# Fitting a minibinder to a NADAR domain

How can a small protein grip a surface where greasy side chains sit among polar groups? This site on a bacterial NADAR domain-containing protein mixes tryptophan, proline, leucine and methionine with serine hydroxyls and exposed backbone. A binder has to cover the nonpolar surface without stranding groups that need hydrogen bonds.

Target sequence: MIFDGREYPTAEHAYQAGKARKEEVREWILSAPSPSLVAMAAHGLYTWDINPDWSKTKFDRMRNVLLAKFTQHEDLKALLLSTGSARLVEAGRTDNLVNRTWGEVNGKGMNMLGVLLMEVREQIRKIATSEAKEVGKKPKQASRARSRDSELVAA

Starting binder, 91 residues: MVTVTQKKKNPNKFVFVFTDDDTGEELGFLIARRKDDGTYDARAALPDGGRPEFVEVTFDPETNTYRFSFLYYPADDPDNPKTLEADYTVQ

A model of the two together, with the target as the first chain:
Amino acid sequence: MIFDGREYPTAEHAYQAGKARKEEVREWILSAPSPSLVAMAAHGLYTWDINPDWSKTKFDRMRNVLLAKFTQHEDLKALLLSTGSARLVEAGRTDNLVNRTWGEVNGKGMNMLGVLLMEVREQIRKIATSEAKEVGKKPKQASRARSRDSELVAA
Amino acid sequence: MVTVTQKKKNPNKFVFVFTDDDTGEELGFLIARRKDDGTYDARAALPDGGRPEFVEVTFDPETNTYRFSFLYYPADDPDNPKTLEADYTVQ
């Protein structure tokens, strides 16, 4: 995917790249070959290697990365739109701060990944509705989009 | 299990992925980089916070295979390092 003028292997790479303060540290975490491993590398950064405003900006960055992902891939856009107005939930198994922030554990948590996905879904729907005055098809369910998002591990 | 690949866009870098043999779970990774002086450095993301140290890199031209050898110093037991080895065959 392309984000902020740079190509990333996955949305998790694009998200975590914003955490690193220095380019050499950013290149280190982006060398990880999978979403779970890039998140692990970013989680282990020393405090002085993390952007000082990261806690304030990480949700906006995730929103923008998700928007880029779902606008750049028509199959993923269609899957996301196919969920209609359904509540989207990131379900975590382990009860920890990360999973309670980005998802829910036993129905508890902020579900920020689900919240941001639903916001992105609505934004894309408004654009697609304007363009789709000539074509009235409804997208299919977002199970495929969740499969690709299940490789995201937010810090 | 350890798998290793060479970075296509940076041939001086090798990526080692550690997986659980029973579950296939990705446990961590290590990036080794050959420096201009021919020595290697490494950085790892491992769940216990342990530290790798390169011992030796050899190349067998009959098999086109690099052998990487490290000492791994566990964070909770740094006085008892373990030897880790991984092979990469160039094609």
């Amino acid at each position: 995917m392309i984000f902020d003028g740079r190509e990333y292997p996955t949305a998790e790479h694009a998200y975590q790249a914003g955490k690193a303060r220095k380019e050499e540290v950013r290149e280190w975490i982006l060398s990880a070959p999978s979403p779970s491993l890039v998140a692990m590398a970013a989680h282990g950064l020393y405090t002085w290697d993390i952007n000082p405003d990261w806690s304030k900006t990480k949700f906006d960055r995730m929103r923008n990365v998700l928007l880029a992902k779902f606008t750049q891939h028509e199959d993923l856009k269609a899957l996301l739109l196919s969920t209609g107005s359904a509540r989207l939930v990131e379900a975590g198994r382990t009860d920890n701060l990360v999973n309670r922030t980005w998802g829910e554990v036993n129905g508890k948590g902020m579900n920020m990944l689900g919240v941001l996905l639903m916001e992105v879904r609505e934004q894309i729907r408004k654009i697609a509705t304007s363009e789709a005055k000539e074509v009235g098809k409804k997208p299919k369910q977002a199970s495929r989009a969740r499969s690709r998002d299940s490789e995201l591990v937010a810090a | 299990m350890v798998t290793v690949t060479q970075k296509k866009k940076n041939p001086n870098k090798f990526v080692f992925v550690f997986t659980d043999d029973d579950t296939g779970e990705e446990l961590g990774f290590l990036i080794a980089r050959r420096k201009d002086d021919g020595t290697y450095d490494a950085r790892a993301a491992l769940p216990d916070g342990g530290r790798p140290e390169f011992v030796e890199v050899t190349f067998d031209p009959e098999t086109n295979t690099y052998r990487f050898s490290f000492l791994y110093y566990p964070a909770d037991d740094p006085d008892n390092p373990k030897t880790l080895e991984a092979d990469y065959t160039v094609q």

Every structure and outcome here is a model's prediction, and none has been checked by experiment.

At the start, binder F29 lies against target W28, A32, P33, L37 and A41. Binder V15, V17, I31, R43 and A45 add packing from the strands, while E26 reaches target serines from a loop. Each variant is built on the running best, and residues belong to the binder unless marked as the target's.

## K7E

K7, on strand 1, grazes target S31. How does K7E change binding?

Prediction: It boosts binding, and K7E is carried forward. E7 has no steady target contact in this model, so the contacts do not explain the gain.

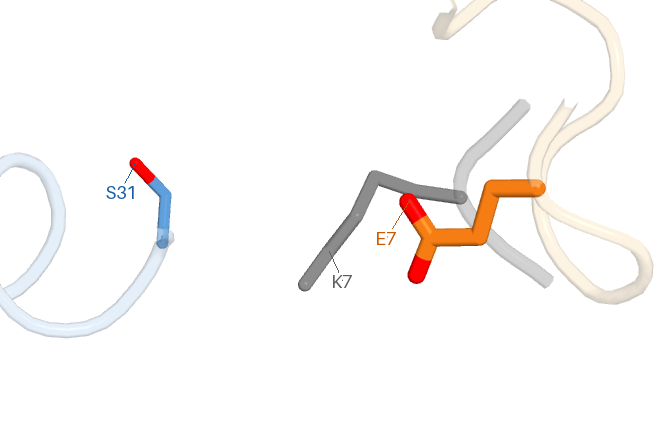
K7E beside target S31, with the old side chain gray, the new one orange and the target blue. Throughout, dashed lines are the polar contacts of just the one model drawn; the text follows the consensus of the predictions, so the two can differ.

## K13L and R43W

K13, on strand 2, brushes target S31, and R43, on strand 4, rests against target W28. Do K13L and R43W push affinity up or down?

Prediction: Sharply down. No reliable binding arrangement emerges. Arginine can lie flat on an aromatic ring, a fit that bulky tryptophan may not reproduce, but either substitution could be responsible.

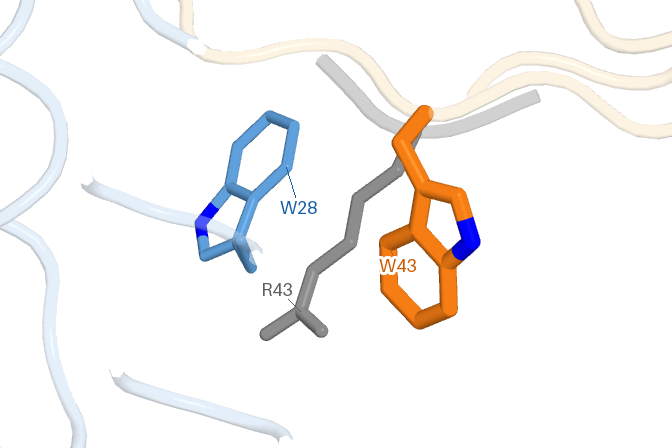
R43W near target W28, with the variant laid onto the earlier design's pose.

## F29Y and R43L

F29, on strand 3, covers the target's nonpolar patch, whose W28 also meets binder R43. With F29Y and R43L, is binding better, worse or the same?

Prediction: Far worse. The binder cannot be placed with confidence. Tyrosine may bury a hydroxyl without a partner, while leucine lacks arginine's reach and charge.

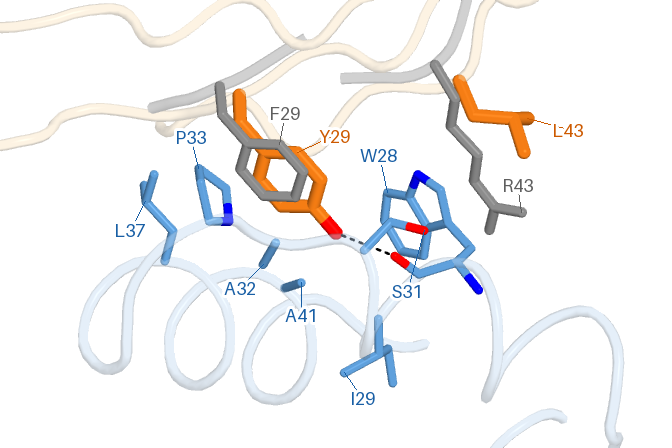
F29Y and R43L with target residues including W28, P33 and L37.

## F29Y and R43T

The same two neighbors of target W28 change, with threonine now at position 43. How does this variant fare against the running best?

Prediction: It fares much worse, again without a dependable pose. The shared tyrosine is a suspect, but both variants also remove R43, so the causes cannot be separated.

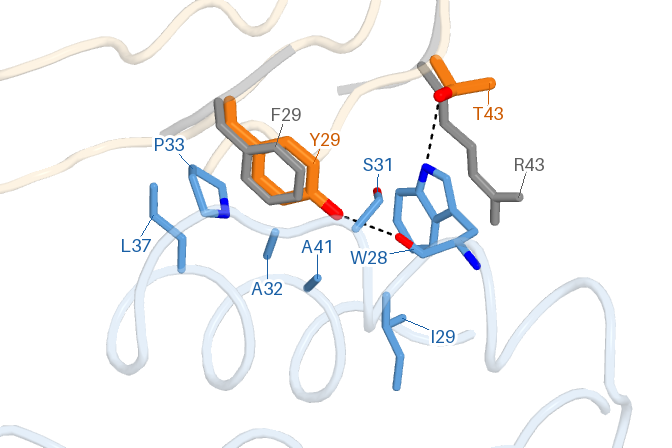
F29Y and R43T with target residues including W28, A32 and A41.

## K13T, V17L and E26G

K13 skims target S31, and V17, on strand 2, skims target P33 and L37. E26 hydrogen-bonds to target S34 and S36 and leans on target L37. Are K13T, V17L and E26G bad news for binding?

Prediction: Yes, very bad news. No convincing complex forms. Glycine cannot make glutamate's side-chain hydrogen bonds, a plausible cost, though the other substitutions may contribute.

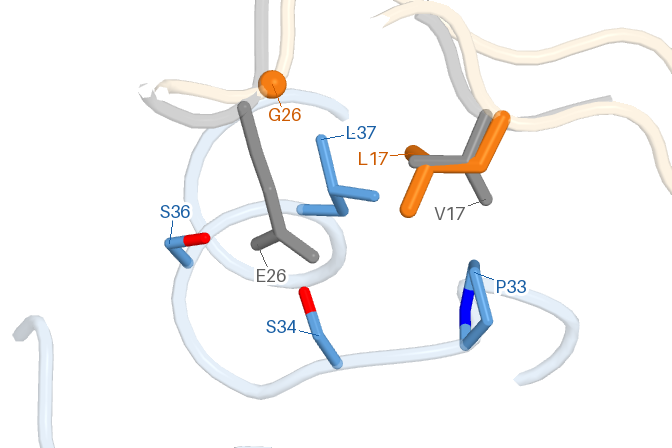
E26G and V17L, laid onto the earlier pose, near target P33, S34, S36 and L37.

## K8R and F54R

Neither K8, on strand 1, nor F54, in a loop, keeps contact with the target. What do K8R and F54R do to binding?

Prediction: They boost it, and both are kept. Neither arginine steadily touches the target, but the G49 backbone now hydrogen-bonds to target H43, and R51 settles against target Y46. The benefit may be indirect, through a repositioned loop.

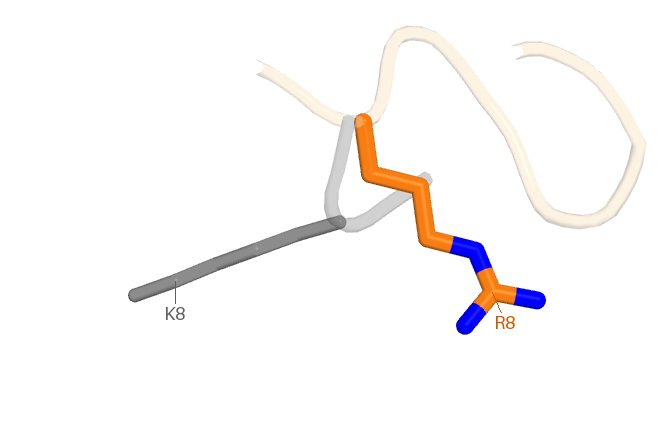
K8R, with the old binder laid onto the new pose.

## G28F and R51V

G28, on strand 3, grazes target L37 and M40. Loop residue R51 lies against target Y46 and hydrogen-bonds to the backbone of target G44 and L45. Do G28F and R51V move affinity up or down?

Prediction: Far down. V51 still meets target Y46 but cannot make arginine's hydrogen bonds, and the G49 bond to target H43 disappears. F28 adds bulk without closer packing. Either change could be costly.

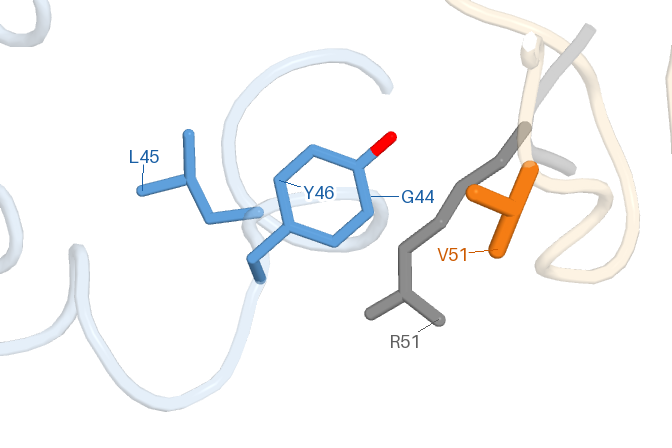
R51V with target G44, L45 and Y46.

## E26R, F29L and R51Y

E26 bonds to target S34 and S36, F29 covers the nonpolar patch, and R51 holds the target's G44–Y46 stretch. Is a variant with E26R, F29L and R51Y better, worse or the same?

Prediction: Much worse, with no trustworthy pose. Reversing a charge, shrinking the central side chain and replacing an arginine probably disturb several attachment points at once.

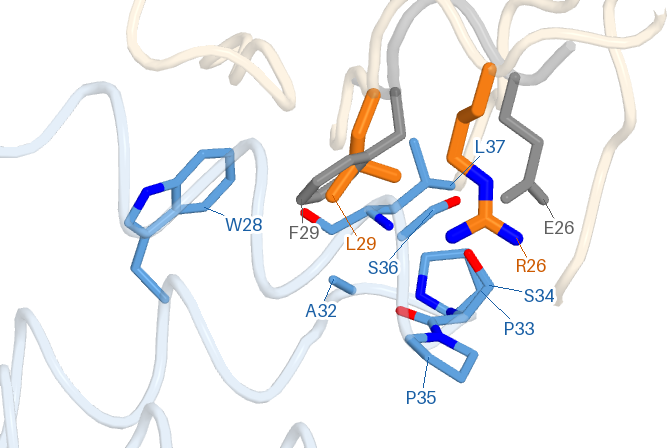
F29L and E26R, laid onto the earlier pose, near target W28, P33, S34, S36 and L37.

## R43G and P47L

R43 lies on target W28, while loop residue P47 just reaches target M40. How does the binder fare with R43G and P47L?

Prediction: It fares far worse, and its placement becomes uncertain. Every replacement of R43 has ended this way, suggesting that the arginine matters, although each came with another substitution.

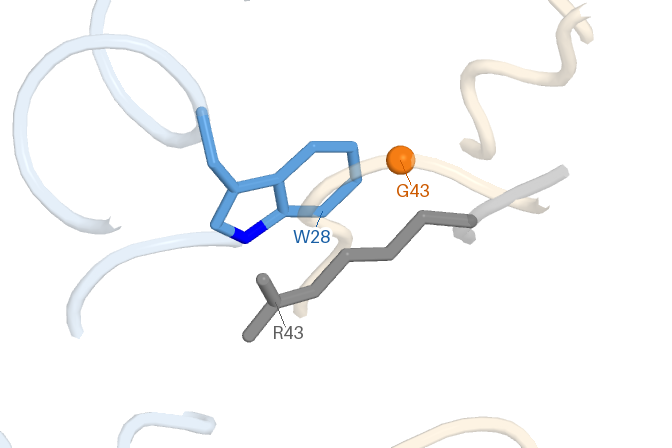
R43G, laid onto the earlier pose, beside target W28.

## V17L and A44S

In the running best, V17 sits against target L37, and A44, on strand 4, brushes target W28. Are V17L and A44S bad news?

Prediction: Yes, binding suffers. L17 only grazes target P33 and L37, S44 stays marginal, and the G49 bond to target H43 is lost. Valine's compact, branched shape may suit this strand better, though serine could share the blame.

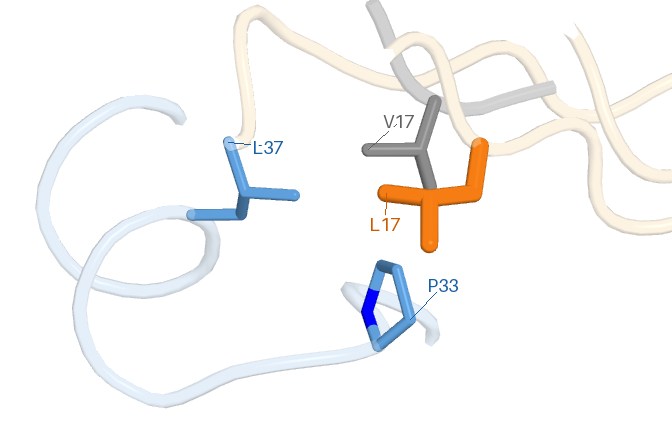
V17L with target P33 and L37.

## P47V and G49N

P47 skims target M40, and in the same loop the G49 backbone bonds to target H43. How do P47V and G49N change binding?

Prediction: They erode it severely. Yet V47 packs against target M40, and N49 both touches and hydrogen-bonds to target H43. The contacts do not explain the loss; perhaps the loop needs a backbone shape that glycine adopts easily.

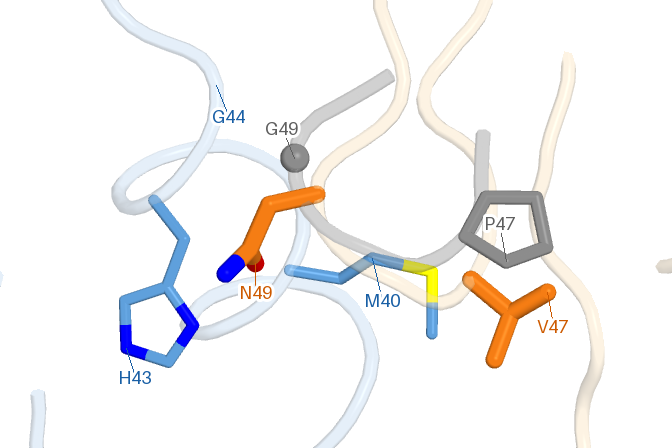
G49N and P47V with target M40, H43 and G44.

## D21A and I31L

Loop residue D21 has no lasting target contact, while I31, on strand 3, presses on target W28 and S31. Do D21A and I31L send affinity up or down?

Prediction: Up, and both join the running best. L31 keeps the same partners, and A21 gains none. Leucine may fit the tryptophan more comfortably, but removing aspartate's charge could also help.

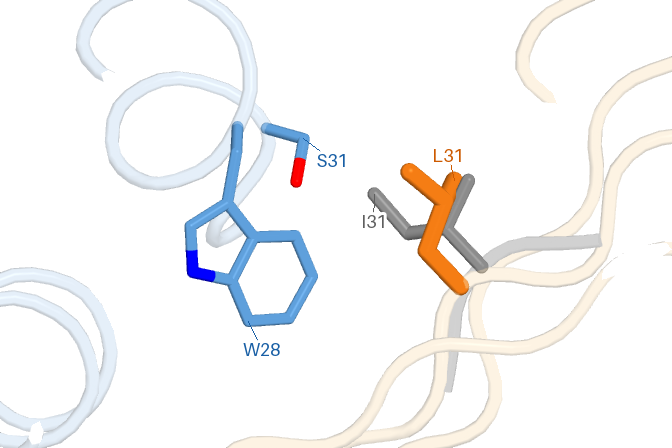
I31L with target W28 and S31.

## V15M and G49D

V15, on strand 2, rests on target P33, and G49 bonds through its backbone to target H43. With V15M and G49D, is binding better, worse or the same?

Prediction: Worse. M15 reaches target S31 as well as P33, and D49 packs and hydrogen-bonds with target H43. However, E26 loses its bond to target S36, A45 its packing against target W28, and R51 its bond to target G44. The larger side chains may nudge the binder out of position.

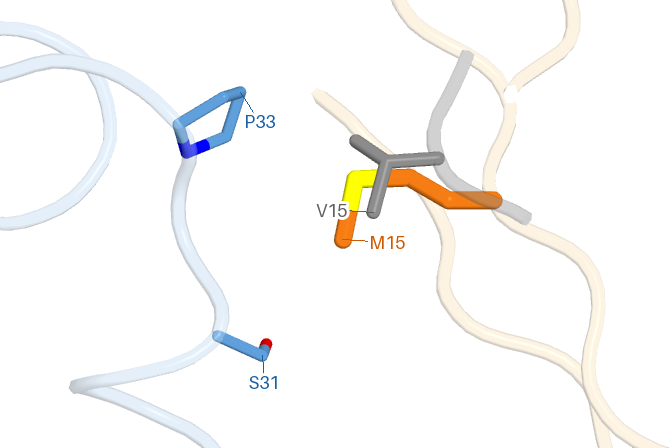
V15M with target S31 and P33.

## P47G and L84F

P47 lightly touches target M40, and L84, on strand 7, makes no steady target contact. How does a variant with P47G and L84F fare?

Prediction: About equally, so neither is kept. G47 still grazes target M40, and F84 finds no target partner. E7 gains packing against target P33 while G49 loses its bond to target H43, possibly an even trade.

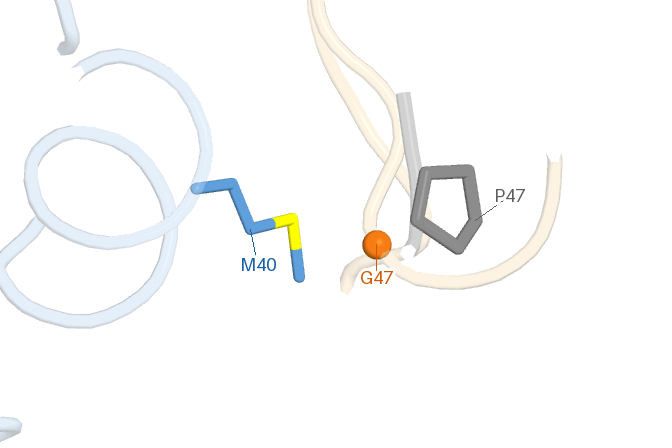
P47G beside target M40.

## Y66W

Y66, on strand 6, has no persistent contact with the target. Is Y66W bad news for binding?

Prediction: Yes, very bad news. W66 also stays off the target, P47 moves against target M40, and the G49 bond to target H43 goes. These shifts hardly explain so large a loss; the bigger ring may disturb the binder's own fold.

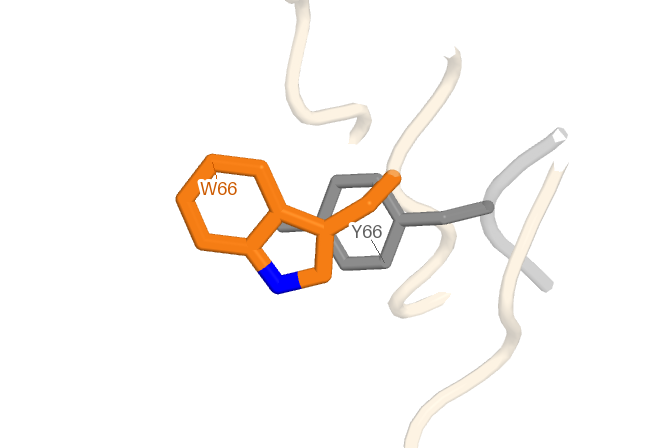
Close-up of Y66W in the binder.

## E56D and E62D

Neither E56, on strand 5, nor E62, in a loop, steadily meets the target. How do E56D and E62D affect binding?

Prediction: They leave it about as it is, and are not kept. Both aspartates remain off the interface and preserve the charge, which probably explains the indifference.

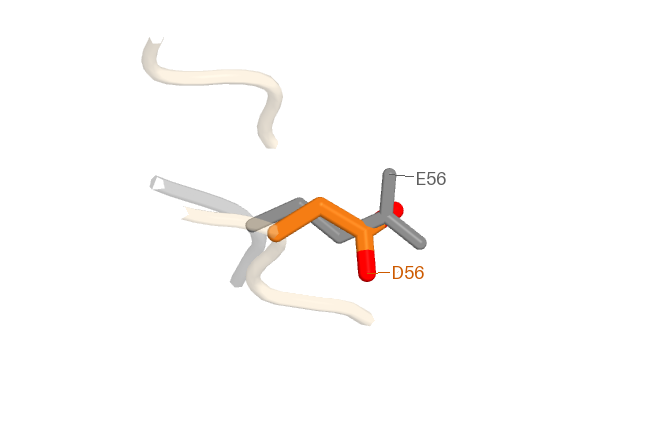
Close-up of E56D in the binder.

## P11G, P47G and D48G

Among these loop residues, P11 has no steady target contact, P47 brushes target M40, and D48 brushes target H43. Does turning all three into glycine push affinity up or down?

Prediction: Up, and all three are carried forward. G47 still grazes target M40, while G11 and G48 hold no contact. E7 now meets target P33, and R8 lies against target S31 and hydrogen-bonds to its backbone, although G49 loses its bond to target H43. Freer loops may let strand 1 settle closer.

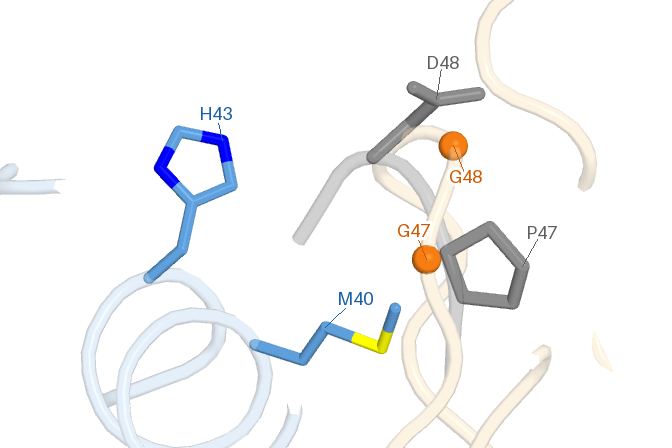
P47G and D48G with target M40 and H43.

## G28F

G28 only skims target L37 and M40. How does G28F on its own fare against the running best?

Prediction: It fares far worse. F28 merely grazes target L37, and R8 loses its packing against target S31. The ring probably lacks room to sit usefully, which could also account for the earlier result with R51V.

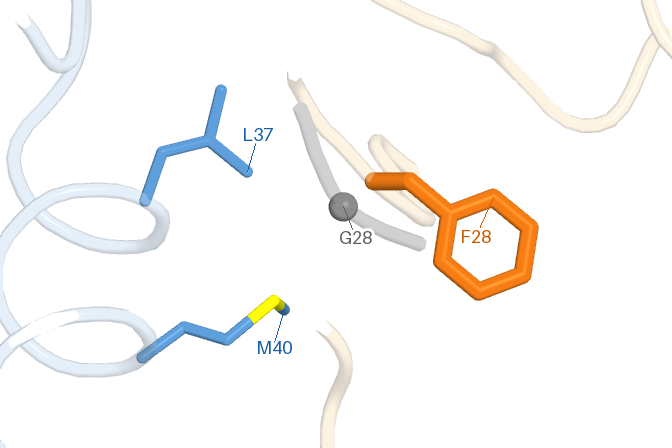
G28F with target L37 and M40.

## What the predictions favor

The overall best design carries K7E, K8R, P11G, D21A, I31L, P47G, D48G and F54R. It is predicted to bind far better than the start, with a confidently modelled interface.

Final sequence: MVTVTQERKNGNKFVFVFTDADTGEELGFLLARRKDDGTYDARAALGGGGRPERVEVTFDPETNTYRFSFLYYPADDPDNPKTLEADYTVQ

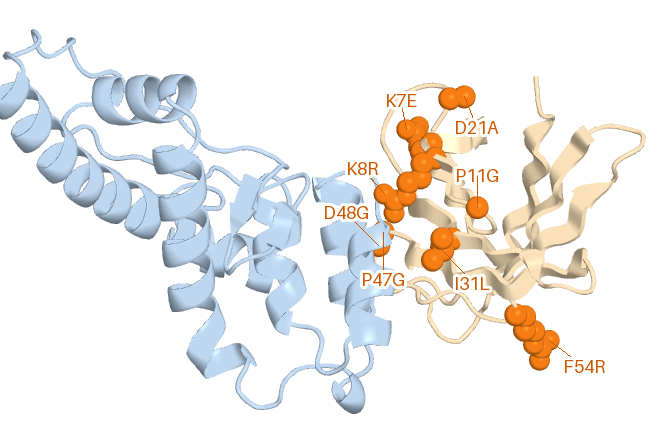
The final complex, with the target pale blue, the binder pale orange and side chains that differ from the start as orange spheres.

The predictions favor a nonpolar sheet face centered on F29, covering target W28, A32, P33, L37 and A41. Aliphatic side chains surround it: V15 on target P33, V17 on target P33 and L37, L31 on target W28 and S31, and A45 on target W28, M40 and A41.

Long, charged side chains suit the rim. R43 lies on target W28, R51 on target Y46 and E7 on target P33, while E26 hydrogen-bonds to target S34 and R8 to the backbone of target S31. Glycines suit binder positions 47 to 49, and the hydrogen bond to target H43 appears dispensable.

The clearest things to avoid are phenylalanine at binder position 28 and tryptophan at 66. The predictions also disfavor replacing E26, F29, R43 or R51, or enlarging V15, V17 or G49, though that evidence comes only from combined substitutions.